Target, an amidase (N-carbamoylputrescine amidase / aliphatic amidase AmiE, possibly a single domain): MKIALIQQHATSDLEANLVRGLEHIDQAASQGAEIAVFAELAFTPFYPQYLAKDDISHLAEPVPGSTTEKFMAKAKEHHMVIIINLFELDNGKTYDASPVIDADGTLLGTTRMVHIADYECFYEKSYYAEGDHGAPVYDTAVGKVGVAICYDRHFPEFTRALGVNGAEIVVIPQAGTIGEWPDGLYEAELQVSSFHNGYFCALANRVGVEDQMEFAGESFITDPDGKVIAQSPAGEDHILIADIDLTKVAKSHARKMFFRDRRPDIYPLNEKS

Starting minibinder, 65 residues: TRRERRLARAAELRQAAYEARAAQGKSGPPTMFDRMNDPETTRATKQDRDDFFEDLEDDLRRARR

Backbone model:
């Protein structure tokens, strides 16, 4: 399958952000992409760099809603699976959420970020409730897709759940800053996740300066052998186009050996003291 | 304008983060671990936050036209 990772900047001009995203889908389609992935909060400023005001629910939108419906139309037009990320409003709660849109324009469901960060410039607990949709894996026109939004990628229990639920590729909508990680660790975490679980990882990052933050770009893909197979440049808008052979999932060390030899009955992870 | 002052202030905050690391003999922007060391205190003030939201609200009103 051919994948596009949409590495785009965002500004306070919300209409321009959305138009840019829709144009990037058209460009990805012209290059033969069958699935496209956007970064975390791709169509708005990265709000969490500031502590939220008392009421920020008007910054969020329903799913489906205006943004999601535009990308559903693009997915149908181009026969392309599209994963976006946005600030969702549902029943008085707000979430960091990724709608997953199939190639016929159908909304398959929404993954909500489960683990919510709380540190300088990532005041996400002031914006988001903890996701309550679990670790879903979607049967799409291109294969079995899981989603690990941003901070969720750091939790081996969550990414293992995606693997056990049958994900062939895990997409990671991200808002990552320049220099955020020690050298090599940024890629290594997903290299190991891919090797341990036998799936591909595809991380789509934000890029550019937004107030007090500078997002790195460097979107990338890892394979079931734990290799980085493609990466976008730092510091600029980019559509990363890559060919992925999903038959490598079934042939992986993880799916042939590691999953067979798991002992979940021995790992007492579900007890609290 | 408020927007111009806010953006100039945001650039100062980025630079201050680099300078804080330089004072420790380090280079480059803050890592995630640097940000975790002061999770209850931000360099941005309440006024910096309020200015961000006021500009954002202005942009939202303009976009709905």
């Amino acid at each position: 399958m051919k994948i596009a990772l949409i590495q785009q900047h965002a500004t306070s001009d919300l209409e321009a952000n959305l138009v840019r995203g829709l144009e990037h889908i058209d460009q990805a389609a012209s290059q033969g992409a069958e699935i496209a992935v956007f970064a975390e909060l791709a169509f708005t400023p990265f709000y969490p760099q500031y502590l939220a005001k008392d009421d920020i629910s008007h910054l969020a939108e329903p799913v489906p809603g205006s943004t999601t419906e535009k990308f559903m139309a693009k997915a149908k037009e181009h026969h392309m699976v599209i994963i976006i990320n946005l600030f969702e409003l549902d029943n008085g709660k707000t979430y960091d959420a990724s709608p997953v849109i199939d190639a016929d324009g159908t909304l398959l469901g929404t993954t909500r970020m489960v683990h919510i960060a709380d540190y300088e410039c990532f005041y996400e607990k002031s914006y988001y409730a903890e996701g309550d949709h679990g670790a879903p894996v979607y049967d799409t026109a291109v294969g079995k897709v899981g989603v690990a939004i941003c901070y969720d990628r750091h939790f081996p229990e969550f990414t293992r759940a995606l693997g056990v639920n049958g994900a062939e590729i895990v997409v990671i909508p991200q808002a990552g800053t320049i220099g955020e990680w020690p050298d090599g660790l940024y890629e290594a975490e997903l290299q190991v996740s891919s090797f341990h679980n036998g799936y591909f990882c595809a991380l789509a990052n934000r890029v550019g300066v937004e107030d007090q933050m500078e997002f790195a770009g460097e979107s990338f893909i890892t394979d079931p052998d734990g290799k980085v197979i493609a990466q976008s440049p730092a510091g600029e808008d980019h559509i990363l186009i890559a060919d992925i052979d999903l038959t490598k999932v079934a042939k992986s060390h993880a799916r042939k050996m590691f999953f067979r030899d798991r002992r979940p009955d021995i790992y007492p992870l579900n007890e609290k003291s | 304008t408020r927007r111009e002052r806010r953006l100039a202030r945001a650039a100062e905050l980025r630079q201050a983060a680099y300078e804080a690391r330089a004072a420790q003999g380090k280079s480059g922007p803050p890592t995630m671990f640097d940000r975790m060391n002061d999770p209850e205190t931000t360099r941005a003030t309440k006024q910096d936050r309020d200015d961000f939201f006021e500009d954002l609200e202005d942009d939202l009103r303009r976009a709905r036209r």

The site is mostly loops. Binder helix 1 lies against the target's acidic stretch around D211 and Q212. Helix 2 and the following loop cover the target's Y119 to Y123 and I178 to P182, while helix 3 runs along its Y47 to L59 and ends near its S12 and L14. All structures and outcomes here come from computation, not measurement. Each mutant is compared with the baseline, meaning the best design so far.

The first mutant, A10H in helix 1, is predicted to bind worse. Alanine rests against the target's D211, and histidine keeps that contact, reaches Q212 and hydrogen bonds to Y50. However, the binder's L13 and R14 both stop packing on Q212, so the larger ring may be crowding out its neighbors.

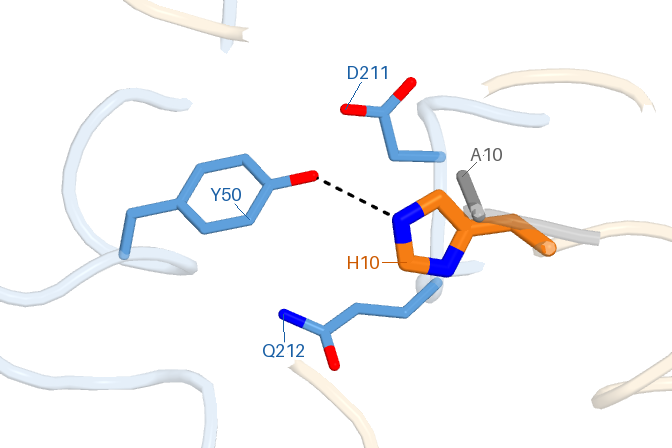
A10H beside target Y50, D211 and Q212, with the old side chain gray, the new one orange and target residues blue. Throughout, dashed lines are the polar contacts of just the one model drawn; the text goes by what most predictions agree on, which may be fewer bonds.

R3H together with R35K is computed to be unfavorable. Binder position 3 only grazes the target's S12 with either side chain. In helix 2, R35 lies along the target's Y119, E120, C121 and F122 and forms a salt bridge with E120. Lysine hydrogen bonds to the E120 backbone but gives up the salt bridge, C121 and F122. That makes R35K the likelier cause, although the pair cannot be separated.

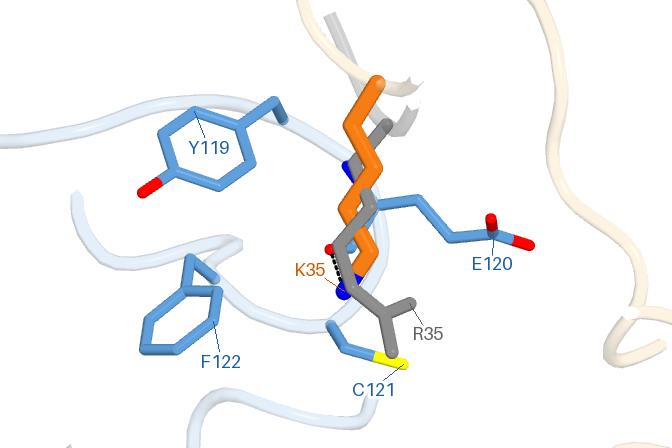
R35K with target Y119, E120, C121 and F122.

With F53H in helix 3, the design is predicted to bind better. Phenylalanine packs among the target's A52, K53, I56, L59 and Y127. Histidine retains only the packing on K53 and Y127, but adds hydrogen bonds to Y127 and the L51 backbone. A smaller ring that can satisfy polar groups seems to suit this spot, even though the binder's T42 loses its hydrogen bond to target Y123. F53H enters the baseline.

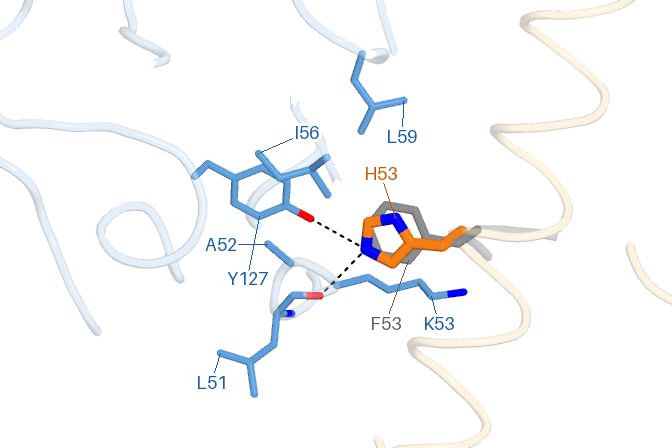
F53H among target L51, A52, K53, I56, L59 and Y127.

A mutant combining R49A and H53Y is predicted to bind worse. Alanine still touches the target's Y50 but no longer reaches L51. Tyrosine keeps the hydrogen bond to target Y127 and packs on K53 and I56, yet loses the bond to the L51 backbone. Both edits thus let go of L51, and either could be responsible.

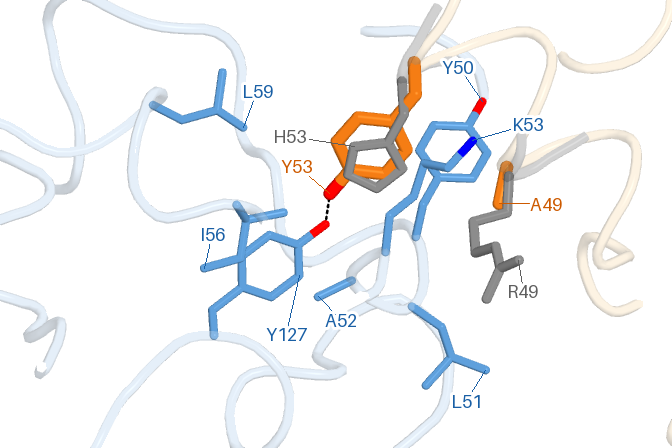
R49A and H53Y near target Y50, L51, K53, I56 and Y127.

R35L on its own is computed to be unfavorable. Of the target stretch from Y119 to F122 that arginine covers, leucine touches only E120, and the backbone hydrogen bond to that residue goes too. As with lysine, C121 and F122 are left behind, which suggests that arginine's length and flat guanidinium group are useful here.

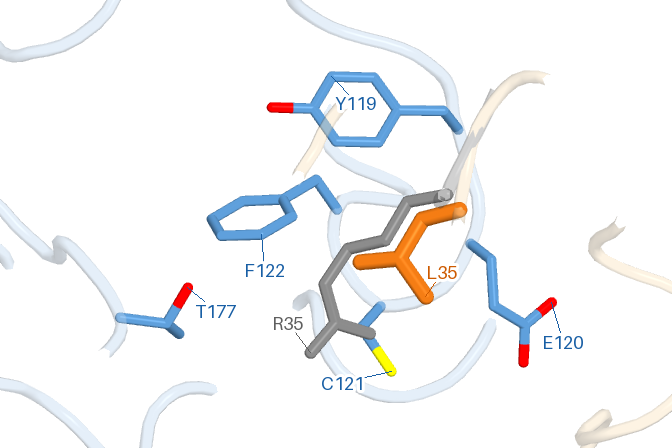
R35L facing target Y119, E120, C121 and F122.

R49V leaves predicted binding about the same. Valine packs on the target's Y50 and L51 just as arginine does, and a salt bridge appears between binder D50 and target K53. The positive charge at position 49 looks dispensable, but with no clear gain the baseline keeps arginine.

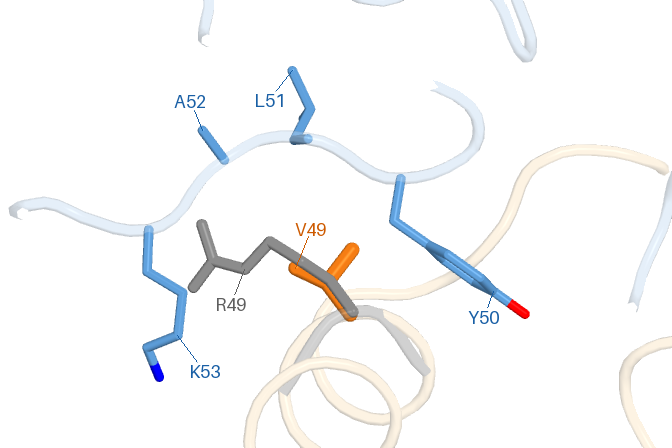
R49V next to target Y50 and L51.

For M32R in helix 2, the computed effect is roughly neutral. Methionine packs on the target's Y119, E180 and W181, with a backbone hydrogen bond to E180. Arginine preserves all this and adds a salt bridge to E180 and hydrogen bonds to Y119 and H154. It also brings its charge close to the target's R153, and that repulsion, plus the cost of shedding water, may cancel the gains. The edit is not kept.

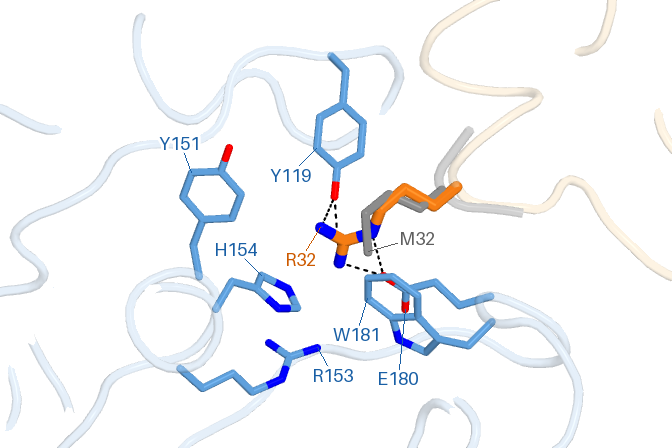
M32R among target Y119, R153, H154, E180 and W181.

Near the end of helix 3, A63R is predicted to bind worse. Both side chains touch the target's L14, so arginine's extra length finds no new partner, while the binder's L60 loses its own contact with L14. A long, charged residue may disturb this small hydrophobic patch.

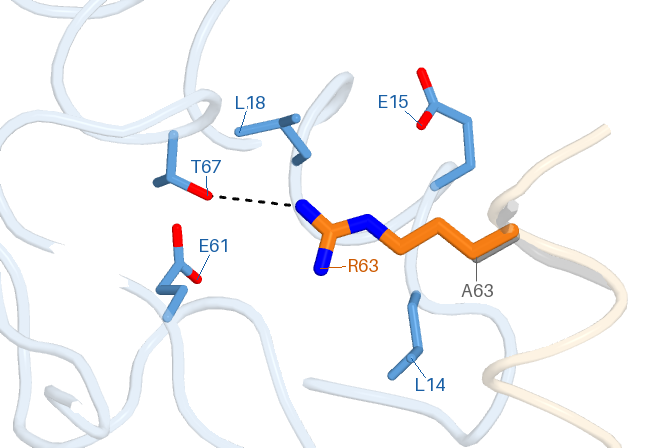
A63R beside target L14, with E15, L18 and E61 also drawn.

The loop edit T42F is computed to be favorable. In the baseline, threonine hardly reaches the target's E120. Phenylalanine packs against it, and the binder backbone at this position hydrogen bonds to target Q212. Helix 1 also gains contacts, with L7 on target D211 and both R14 and Y18 on target E214. The ring plausibly helps seat the loop between these two parts of the site. T42F joins F53H in the baseline.

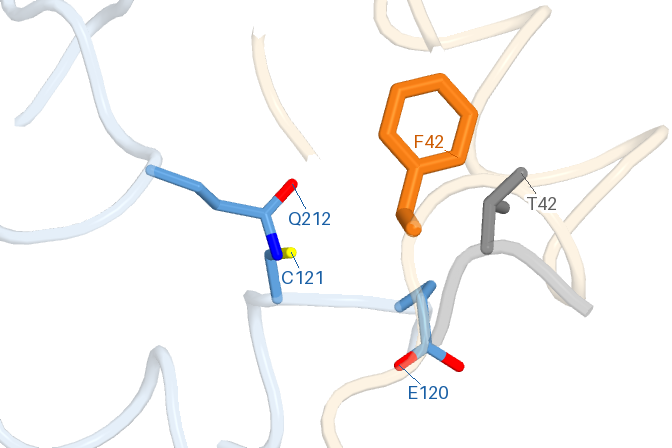
T42F with target E120, C121 and Q212.

M36I makes essentially no difference to predicted binding. Isoleucine and methionine both pack on the target's Y119, so either hydrophobic shape appears adequate. Methionine stays.

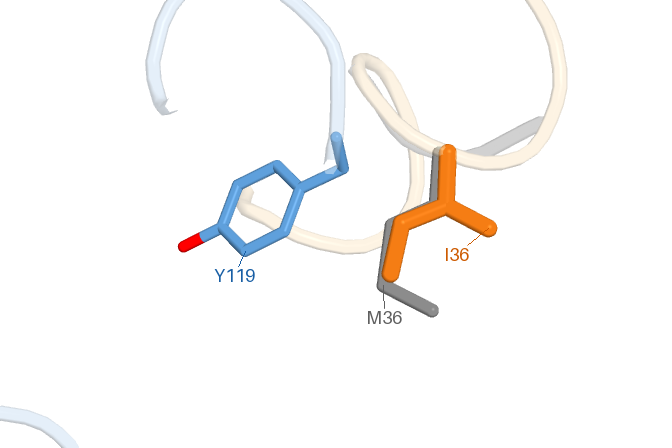
M36I against target Y119.

The mutant pairing M32F with R49V is predicted to bind better. The contacts do not show why: position 32 still packs on the target's Y119 and W181 and keeps its backbone bond to E180, and position 49 still packs on target L51. A rigid ring could fit those aromatic neighbors better than flexible methionine does. R49V alone was neutral on an earlier baseline, which hints at M32F, but that edit is never tested by itself. Both are carried forward.

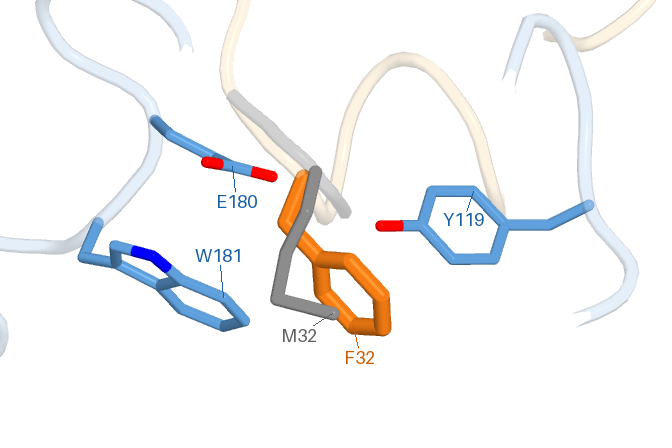
M32F with target Y119, E180 and W181.

Back in helix 1, L13H is computed to be unfavorable. Histidine packs on the target's Q212 as leucine does and adds a hydrogen bond to it. Meanwhile, binder F42 stops packing on Q212 and binder L60 comes off target L14. Much as with A10H, the new bond apparently fails to pay for the packing lost elsewhere.

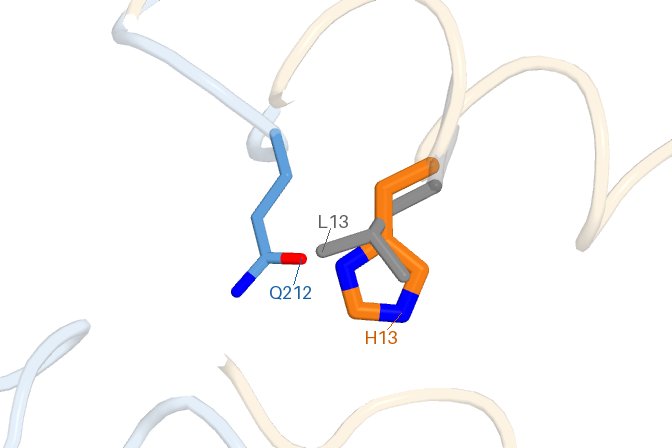
L13H beside target Q212.

F52V in helix 3 is predicted to bind far worse. The binder's phenylalanine packs against the target's Y47 and Y50, whereas valine reaches only Y50. The size of the drop suggests that a large ring spanning these tyrosines is a main anchor of the interface.

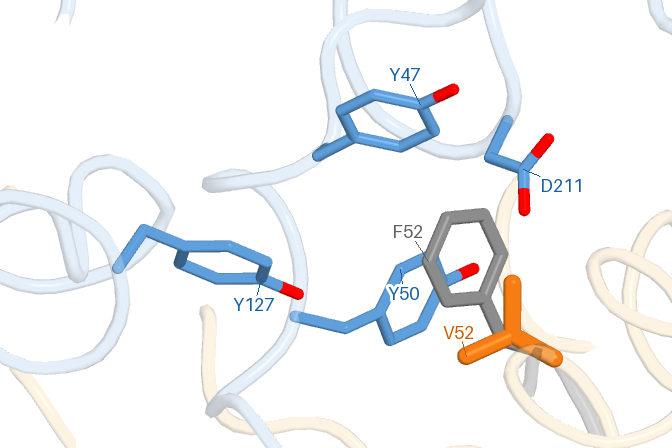
F52V with target Y47, Y50, Y127 and D211.

Making A10R and F42L together is computed to be strongly unfavorable. Arginine extends from the target's D211 to pack on Q212 and hydrogen bond with it. Leucine keeps the loop's contacts with Q212 and also touches target E120. The losses are elsewhere: binder R14 and Y18 stop packing on target E214, and binder R35 leaves target Y119. Bulk at position 10 may again unsettle helix 1, but removing the ring at 42 could matter as well.

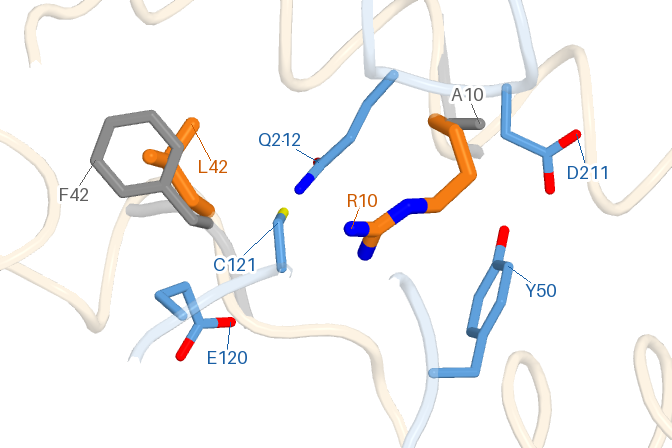
A10R and F42L near target Y50, E120, D211 and Q212.

A mutant carrying F42Y and E57R is predicted to bind worse. Tyrosine retains the backbone hydrogen bond to the target's Q212 but no longer packs on it. In helix 3, arginine still lies against the target's H58 but lacks the hydrogen bond that glutamate makes. Each edit gives something up, so neither can be singled out.

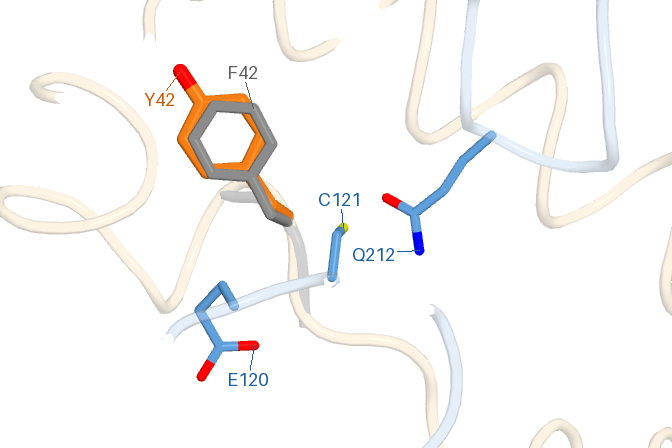
F42Y with target E120, C121 and Q212.

R3N combined with L60V is computed to be unfavorable. Position 3 goes from brushing the target's S12 to having no consistent contact. Binder L60 packs on the target's L14 and L59, and the shorter valine scarcely reaches either. That lost hydrophobic packing is the more probable cause, though it is not isolated.

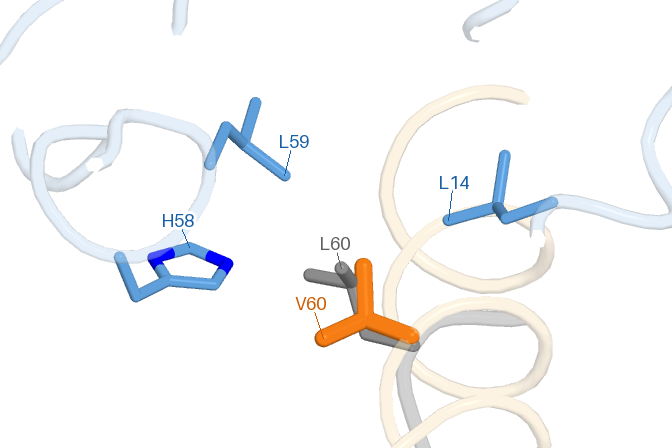
L60V near target L14, H58 and L59.

With R43Y in the loop, the design is predicted to bind much worse. Arginine forms a salt bridge with the target's E120, while tyrosine can only pack against it. Binder M36 also leaves target Y119, and binder R14 and Y18 stop packing on target E214. The charge pair probably helps position more than just this loop.

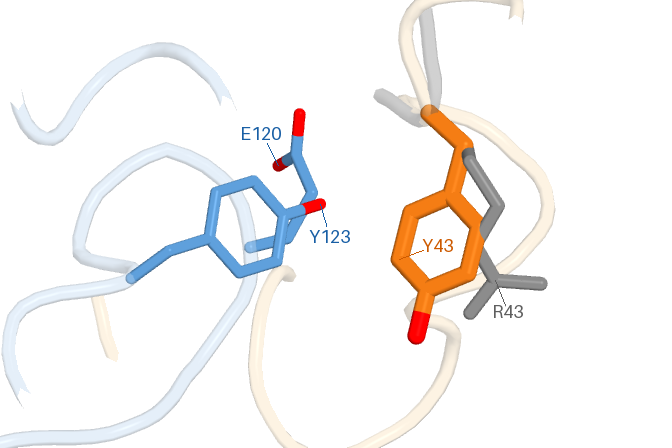
R43Y with target E120 and Y123.

The best design overall carries M32F, T42F, R49V and F53H. It has a confidently modelled interface and is predicted to bind far better than the start.

Final sequence: TRRERRLARAAELRQAAYEARAAQGKSGPPTFFDRMNDPETFRATKQDVDDFHEDLEDDLRRARR

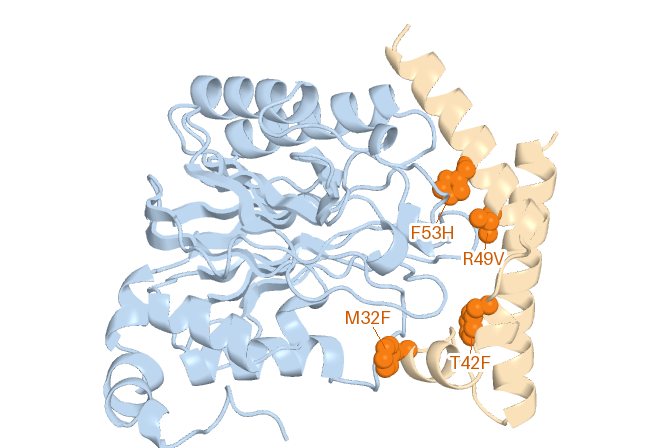
The final complex, with the target pale blue, the binder pale orange and the side chains that differ from the start as orange spheres.

For this target, the predictions most clearly favor a large aromatic at binder position 52, against the target's Y47 and Y50, and arginine at 43, paired with the target's E120. They also favor arginine at 35 along the target's Y119 to F122, histidine at 53 to hydrogen bond with the target's L51 backbone, and phenylalanine at 42 near the target's E120 and Q212. With less certainty, they favor phenylalanine at 32 against the target's Y119 and W181, leucine at 60 on its L14 and L59, and glutamate at 57 beside its H58. Position 36 accepts methionine or isoleucine, and 49 accepts valine in place of arginine.

The predictions argue against shortening the side chains at 35 and 52, removing the charge at 43, or replacing the alanines at 10 and 63 with bulky polar residues. They also warn against adding a hydrogen bond for its own sake, as at 10 and 13, where it comes with lost packing at neighboring positions.